# Fitting an antibody to an acidic face of phosphoribosyl-ATP pyrophosphatase

The site on phosphoribosyl-ATP pyrophosphatase posed a mixed chemical problem: its helices carried many glutamates, which are costly to strip of water, beside exposed methionine, tryptophan and tyrosine side chains. All structures and binding outcomes here were computed, and none was measured.

Target sequence: MKNFETLFAELSEKAATRPAGSRTVAELESGVHGIGKKVVEEAAEVWMAAEYESDEAAAEEISQLLYHLQVLMLAKGLTLEDVYKHL

Starting antibody Fv: VH: QVQLVQSGAEVKKPGSSVKVSCKASGGITFGLGVSWVRQAPGQGLEYLGWINLDNGETKYNEKFKGRVTITADKSTSTAYMELSSLRSEDTAVYYCARLFYRRRYGRYFIGYWGQGTMVTVSS VL: DVVMTQSPLSLPVTLGQPASISCRSSQSLLDSNGSTFLYWFQQRPGQSPRRLIYKVSKRFSGVPDRFSGSGSGTDFTLKISRVEAEDVGVYYCMQNLEHPFTFGQGTKLEIK

Numbering ran sequentially along each chain. Antibody residues are marked heavy or light, and the rest belong to the target. Each trial was built on the baseline, the best design up to that point.

## Trial 1

Taken together, heavy p.Phe30His, heavy p.Phe100Met and light p.Phe60Met were predicted to disfavor binding and were dropped. Heavy Phe100, in CDR-H3, had rested against target Met48, Tyr52 and Glu53. Light Phe60 had also met Tyr52 and Glu53, while heavy Phe30 had grazed Trp47. The variant could not be placed reliably, and no single replacement could be blamed.

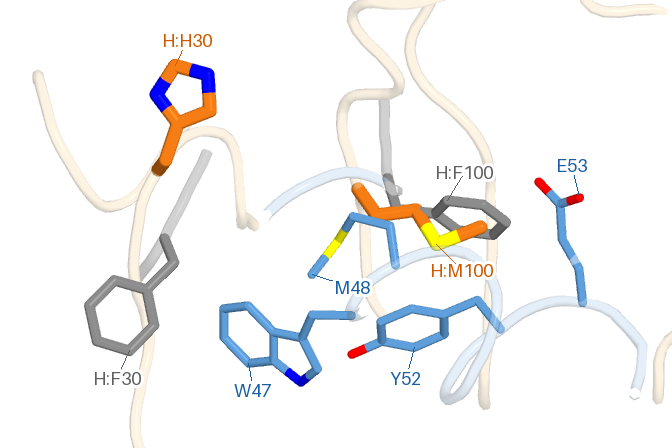
Heavy p.Phe100Met and p.Phe30His, with old side chains in gray, new ones in orange, and target Trp47, Met48, Tyr52 and Glu53 in blue. Dashes in these pictures mark polar contacts in a single prediction; the text goes by what most predictions agree on, which may be fewer bonds.

## Trial 2

Relative to the baseline, heavy p.Arg104Tyr made the predicted interaction weaker. This CDR-H3 arginine had formed salt bridges with target Glu42 and Glu61, and its backbone had hydrogen-bonded to Glu45. The variant had no dependable pose and was discarded. Neutral tyrosine probably could not replace the charge pairing.

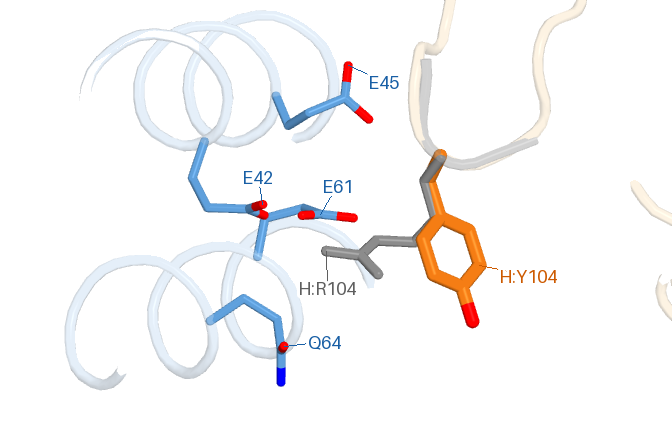
Heavy p.Arg104Tyr, overlaid on the earlier pose, with target Glu42, Glu45 and Glu61.

## Trial 3

With light p.Phe60Leu, modelled engagement with the target intensified, and the variant became the baseline. In CDR-L2, phenylalanine had touched target Tyr52 and Glu53, whereas leucine touched only Glu53. The ring seemed dispensable, though the contacts did not explain the gain.

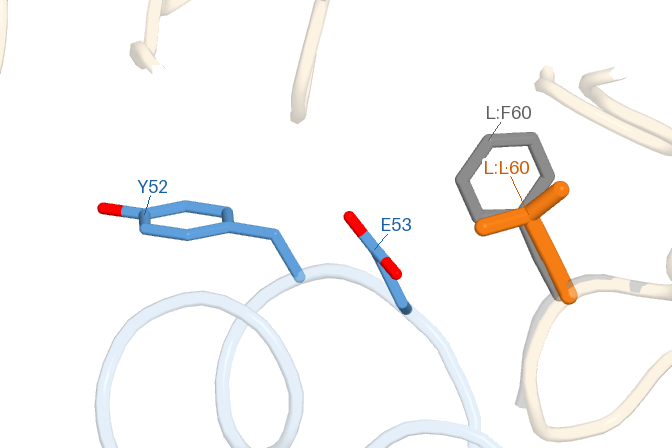
Light p.Phe60Leu beside target Tyr52 and Glu53.

## Trial 4

Heavy p.Arg103Phe produced predicted binding about equivalent to the baseline's and was not adopted. The CDR-H3 arginine had paired with target Glu41 but also sat near positively charged Lys38. Phenylalanine lay against Glu41 and Glu45 and kept the backbone hydrogen bond to Glu45. Added packing and relief from repulsion may have offset the lost salt bridge.

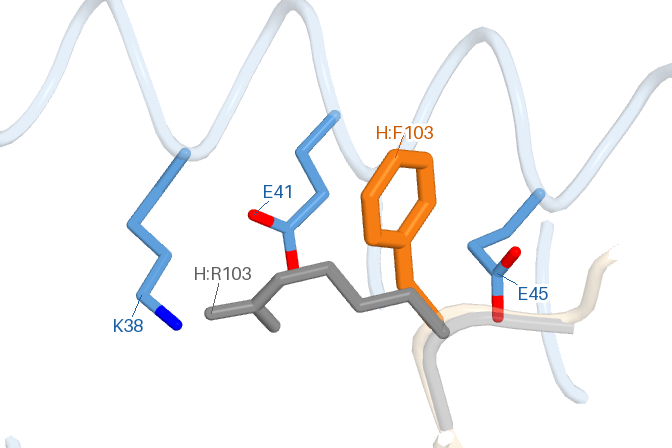
Heavy p.Arg103Phe with target Lys38, Glu41 and Glu45.

## Trial 5

Benchmarked against the baseline, the combination of heavy p.Phe100Lys, heavy p.Tyr112Asp and light p.Leu60Lys ranked far lower for predicted binding and was rejected. Heavy Tyr112 had leaned on target Tyr52 and hydrogen-bonded to the Glu51 backbone, while heavy Phe100 and light Leu60 had together covered Met48, Tyr52 and Glu53. No trustworthy pose emerged. Charges may have been too costly to bury in this patch, even on an acidic target.

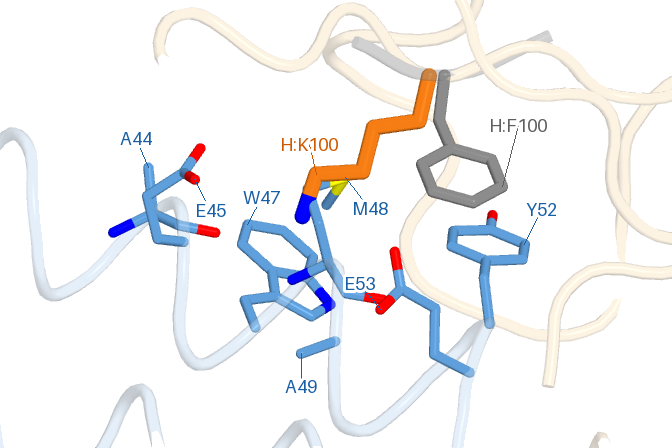
Heavy p.Phe100Lys, overlaid on the earlier pose, with target Met48, Tyr52 and Glu53.

## Trial 6

The heavy p.Phe100Asn variant was dropped: it was predicted to bind worse. Asparagine still reached target Met48 and Tyr52 but no longer Glu53. Heavy Leu32 lost Met48 and Tyr52, and heavy Thr29 lost Trp47. New contacts from heavy Val2 to Tyr52, and from heavy Ile28 to Trp47 and Tyr52, apparently did not compensate. A small amide probably filled this space less well than a ring.

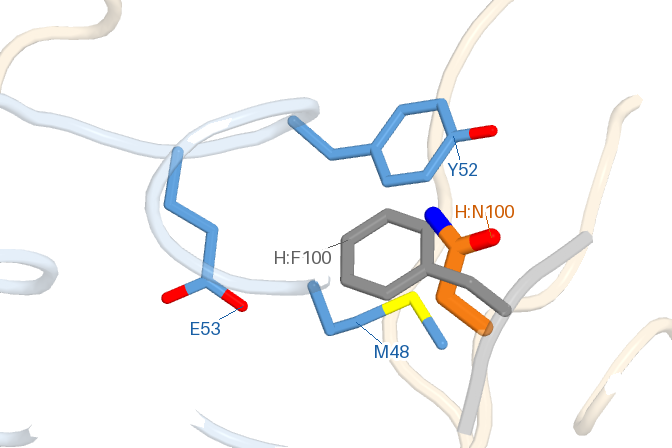
Heavy p.Phe100Asn with target Met48, Tyr52 and Glu53.

## Trial 7

Taken on its own, heavy p.Arg102Asn was predicted to disfavor binding strongly, and the baseline stood. From CDR-H3, the arginine had made salt bridges to target Glu45, Glu53 and Glu61 while lying against Met48. The variant's placement was uncertain, but asparagine presumably lacked both the reach and the charge for this acidic cluster.

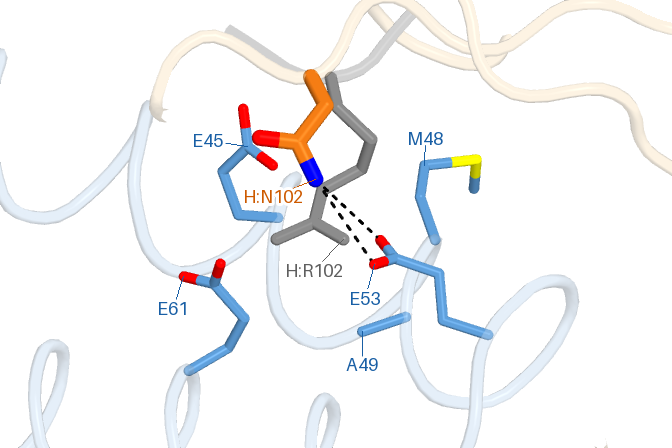
Heavy p.Arg102Asn with target Glu45, Met48, Glu53 and Glu61.

## Trial 8

Relative to the baseline, heavy p.Leu32Met, heavy p.Arg102Asn and light p.Ser61Asn made the computed interaction far weaker and were discarded. Heavy Leu32 had contacted target Met48 and Tyr52, and light Ser61 had hydrogen-bonded to the Glu53 backbone. No reliable complex was obtained. Losing heavy Arg102 had already been very damaging alone, so little could be learned about the other replacements.

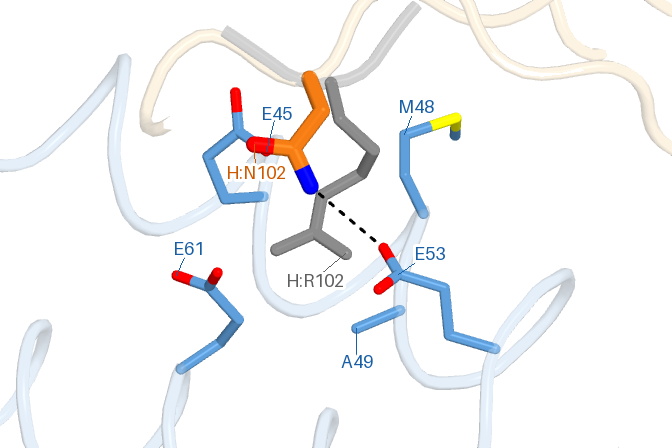
Heavy p.Arg102Asn near target Glu45, Ala49, Glu53 and Glu61.

## Trial 9

The heavy p.Phe100Tyr variant was expected to engage the target more firmly and became the baseline. Tyrosine preserved the ring's contacts with target Met48, Tyr52 and Glu53 and added a hydrogen bond to Glu53, although light Ser61 lost its side-chain bond to that residue's backbone. The hydroxyl probably helped by supplying a polar partner without sacrificing aromatic packing.

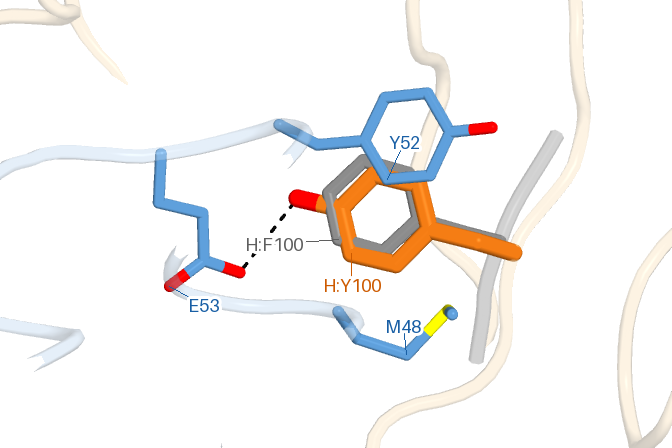
Heavy p.Phe100Tyr with target Met48, Tyr52 and Glu53.

## Trial 10

Heavy p.Leu32Ile, heavy p.Arg104Glu and light p.Ser61Phe produced far looser predicted binding than the baseline and were not kept. Heavy Leu32 had touched target Met48, and light Ser61 had bonded backbone to backbone with Glu53. The new contacts could not be established. Reversing the charge of heavy Arg104 beside Glu42 and Glu61 plausibly turned attraction into repulsion, though that replacement was not isolated.

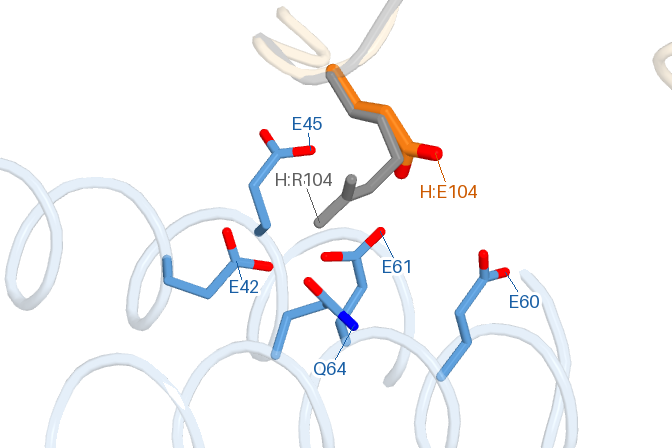
Heavy p.Arg104Glu, overlaid on the earlier pose, with target Glu42, Glu45 and Glu61.

## Trial 11

Benchmarked against the baseline, heavy p.Gly111Asn ranked lower for computed binding and was set aside. The CDR-H3 glycine had only brushed target Tyr52, whereas asparagine hydrogen-bonded to its backbone. Light Tyr54 gained a bond to target Ser54, but light Ser61 lost its backbone pairing with Glu53. The extra bulk may have shifted the interface at a cost the new bonds could not repay.

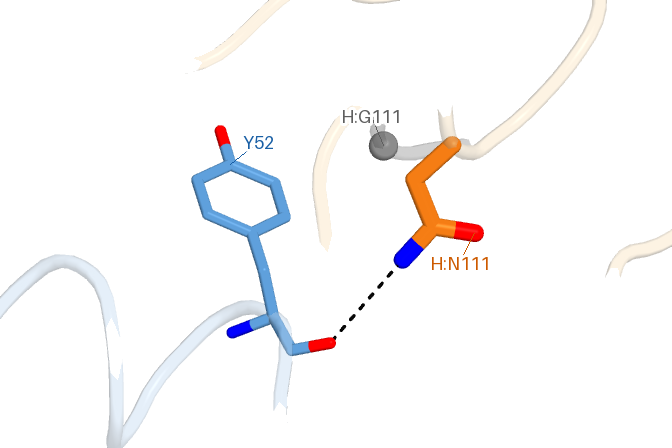
Heavy p.Gly111Asn beside target Tyr52.

## Trial 12

The light p.Tyr54His variant was dropped: its modelled binding was worse. At this framework position, histidine both touched and hydrogen-bonded to target Glu53, as tyrosine had, so the local contacts did not explain the decline. The backbone bond between light Ser61 and Glu53 disappeared again, which may have contributed.

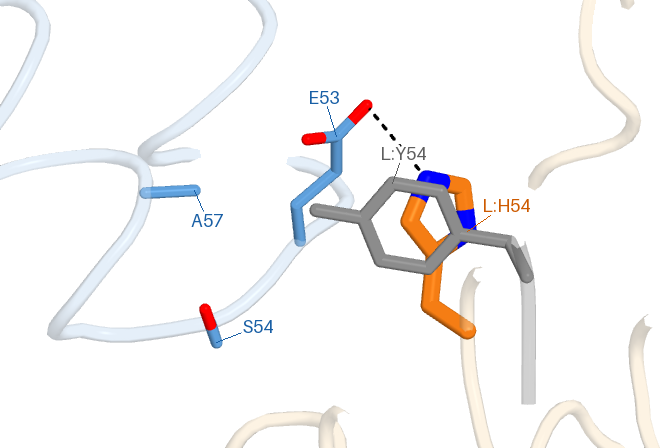
Light p.Tyr54His with target Glu53, Ser54 and Ala57.

## Trial 13

On its own, heavy p.Tyr101Asp was predicted to disfavor binding greatly and was rejected. The CDR-H3 tyrosine had only skimmed target Glu45 and Met48, too little to account for the loss, and the variant had no credible pose. The ring may have supported the loop, or aspartate may have been repelled by the acidic surface.

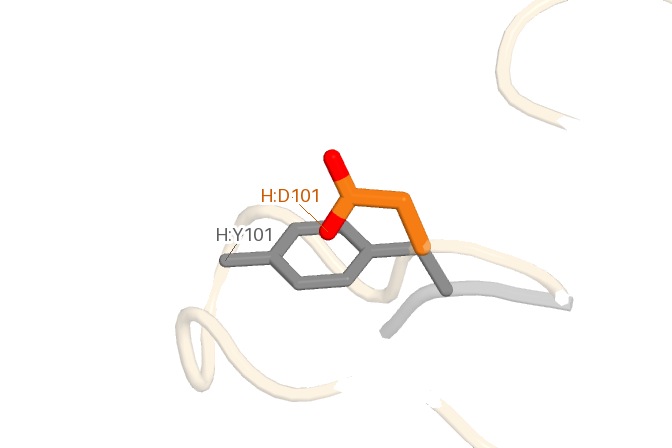
Heavy p.Tyr101Asp, with no target residue near enough to draw.

## Trial 14

Relative to the baseline, heavy p.Gly31Leu, p.Asn55Asp and p.Arg103Phe made the predicted interaction stronger, and all were carried forward. In CDR-H1, heavy Leu31 reached target Met48, where glycine had made no lasting contact. Heavy Phe103 gave up the Glu41 salt bridge but settled against Glu41, Ala44 and Glu45, keeping its backbone bond. Heavy position 55, in CDR-H2, had no stable contact before or after. Since heavy p.Arg103Phe had been neutral on an earlier baseline, the leucine was a plausible but unproven contributor.

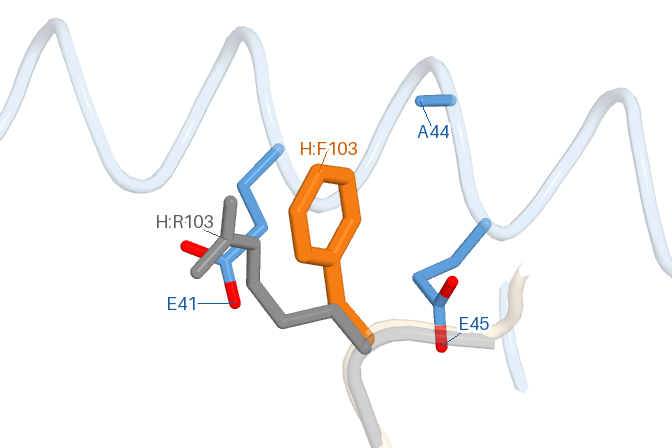
Heavy p.Arg103Phe with target Glu41, Ala44 and Glu45.

## Trial 15

With heavy p.Leu31Gly, p.Leu53Phe and p.Tyr108Trp, modelled engagement faded, and the baseline was retained. The return to glycine removed that position's contact with target Met48, although heavy Ile28 gained one with Trp47. Heavy positions 53 and 108 made no persistent target contact in either form. The result fitted a useful role for heavy Leu31, but the larger aromatics could also have acted indirectly.

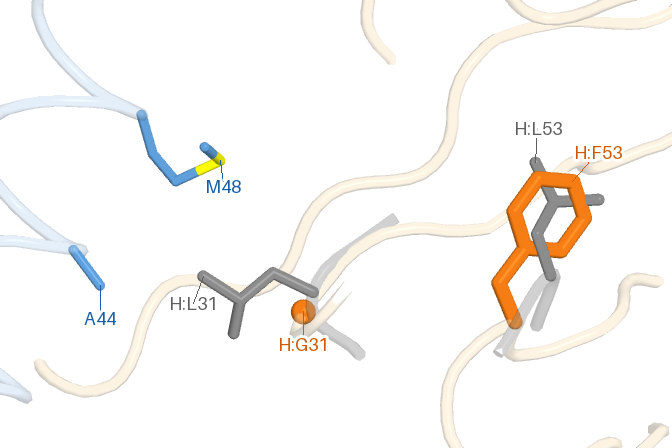
Heavy p.Leu31Gly and p.Leu53Phe with target Ala44 and Met48.

## Trial 16

Compared with the baseline, heavy p.Tyr100Arg, heavy p.Phe103Met and light p.Ser61Gly produced far looser predicted binding and were discarded. They removed the heavy Tyr100 ring from target Met48, Tyr52 and Glu53, and the heavy Phe103 ring from Glu41, Ala44 and Glu45. Glycine may also have loosened the light-chain backbone that had paired with Glu53. The pose was unresolved, and these effects could not be separated.

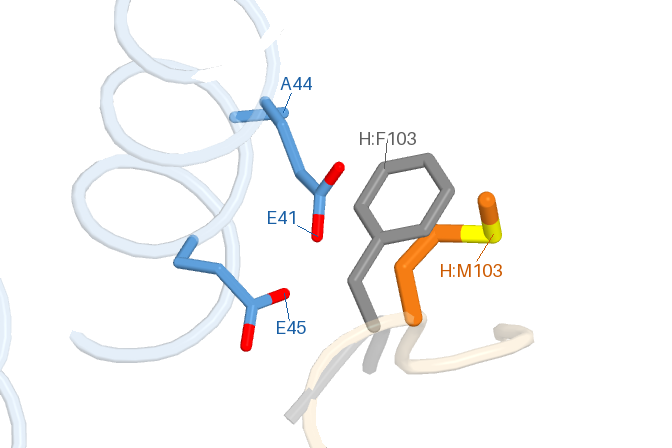
Heavy p.Phe103Met, overlaid on the earlier pose, with target Glu41, Ala44 and Glu45.

## The final design

The best design came from trial 14 and was predicted to bind far better than the start. It carried light p.Phe60Leu with heavy p.Gly31Leu, p.Asn55Asp, p.Phe100Tyr and p.Arg103Phe.

Final sequence: VH: QVQLVQSGAEVKKPGSSVKVSCKASGGITFLLGVSWVRQAPGQGLEYLGWINLDDGETKYNEKFKGRVTITADKSTSTAYMELSSLRSEDTAVYYCARLYYRFRYGRYFIGYWGQGTMVTVSS VL: DVVMTQSPLSLPVTLGQPASISCRSSQSLLDSNGSTFLYWFQQRPGQSPRRLIYKVSKRLSGVPDRFSGSGSGTDFTLKISRVEAEDVGVYYCMQNLEHPFTFGQGTKLEIK

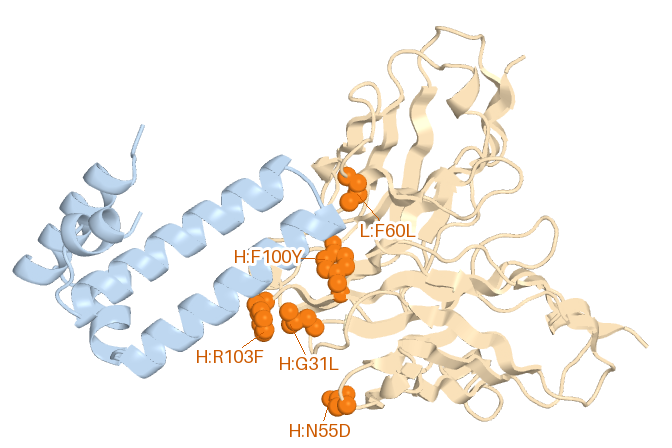
The final complex, with the target in pale blue, the antibody in pale orange and side chains that differ from the start as orange spheres.

## What the target wanted

The predictions favored long, positive side chains where the glutamates clustered: heavy Arg102 for target Glu45, Glu53 and Glu61, and heavy Arg104 for Glu42 and Glu61. Charge was optional at heavy position 103, where arginine and phenylalanine both kept the backbone bond to Glu45.

Around target Met48, Tyr52 and Glu53, they favored nonpolar packing edged with hydrogen bonds. Tyrosine did best among the residues tried at heavy position 100, in a patch shared with heavy Leu31, Leu32, Arg98 and Tyr112. Light Leu60 was preferred to phenylalanine and light Tyr54 to histidine, and every baseline kept the backbone pairing of light Ser61 with Glu53.

The predictions argued against neutralizing heavy Arg102 or Arg104, and against aspartate at heavy position 101 or asparagine at heavy positions 100 and 111. Adding charge at heavy position 100 also looked unfavorable, though it was tried only in combinations.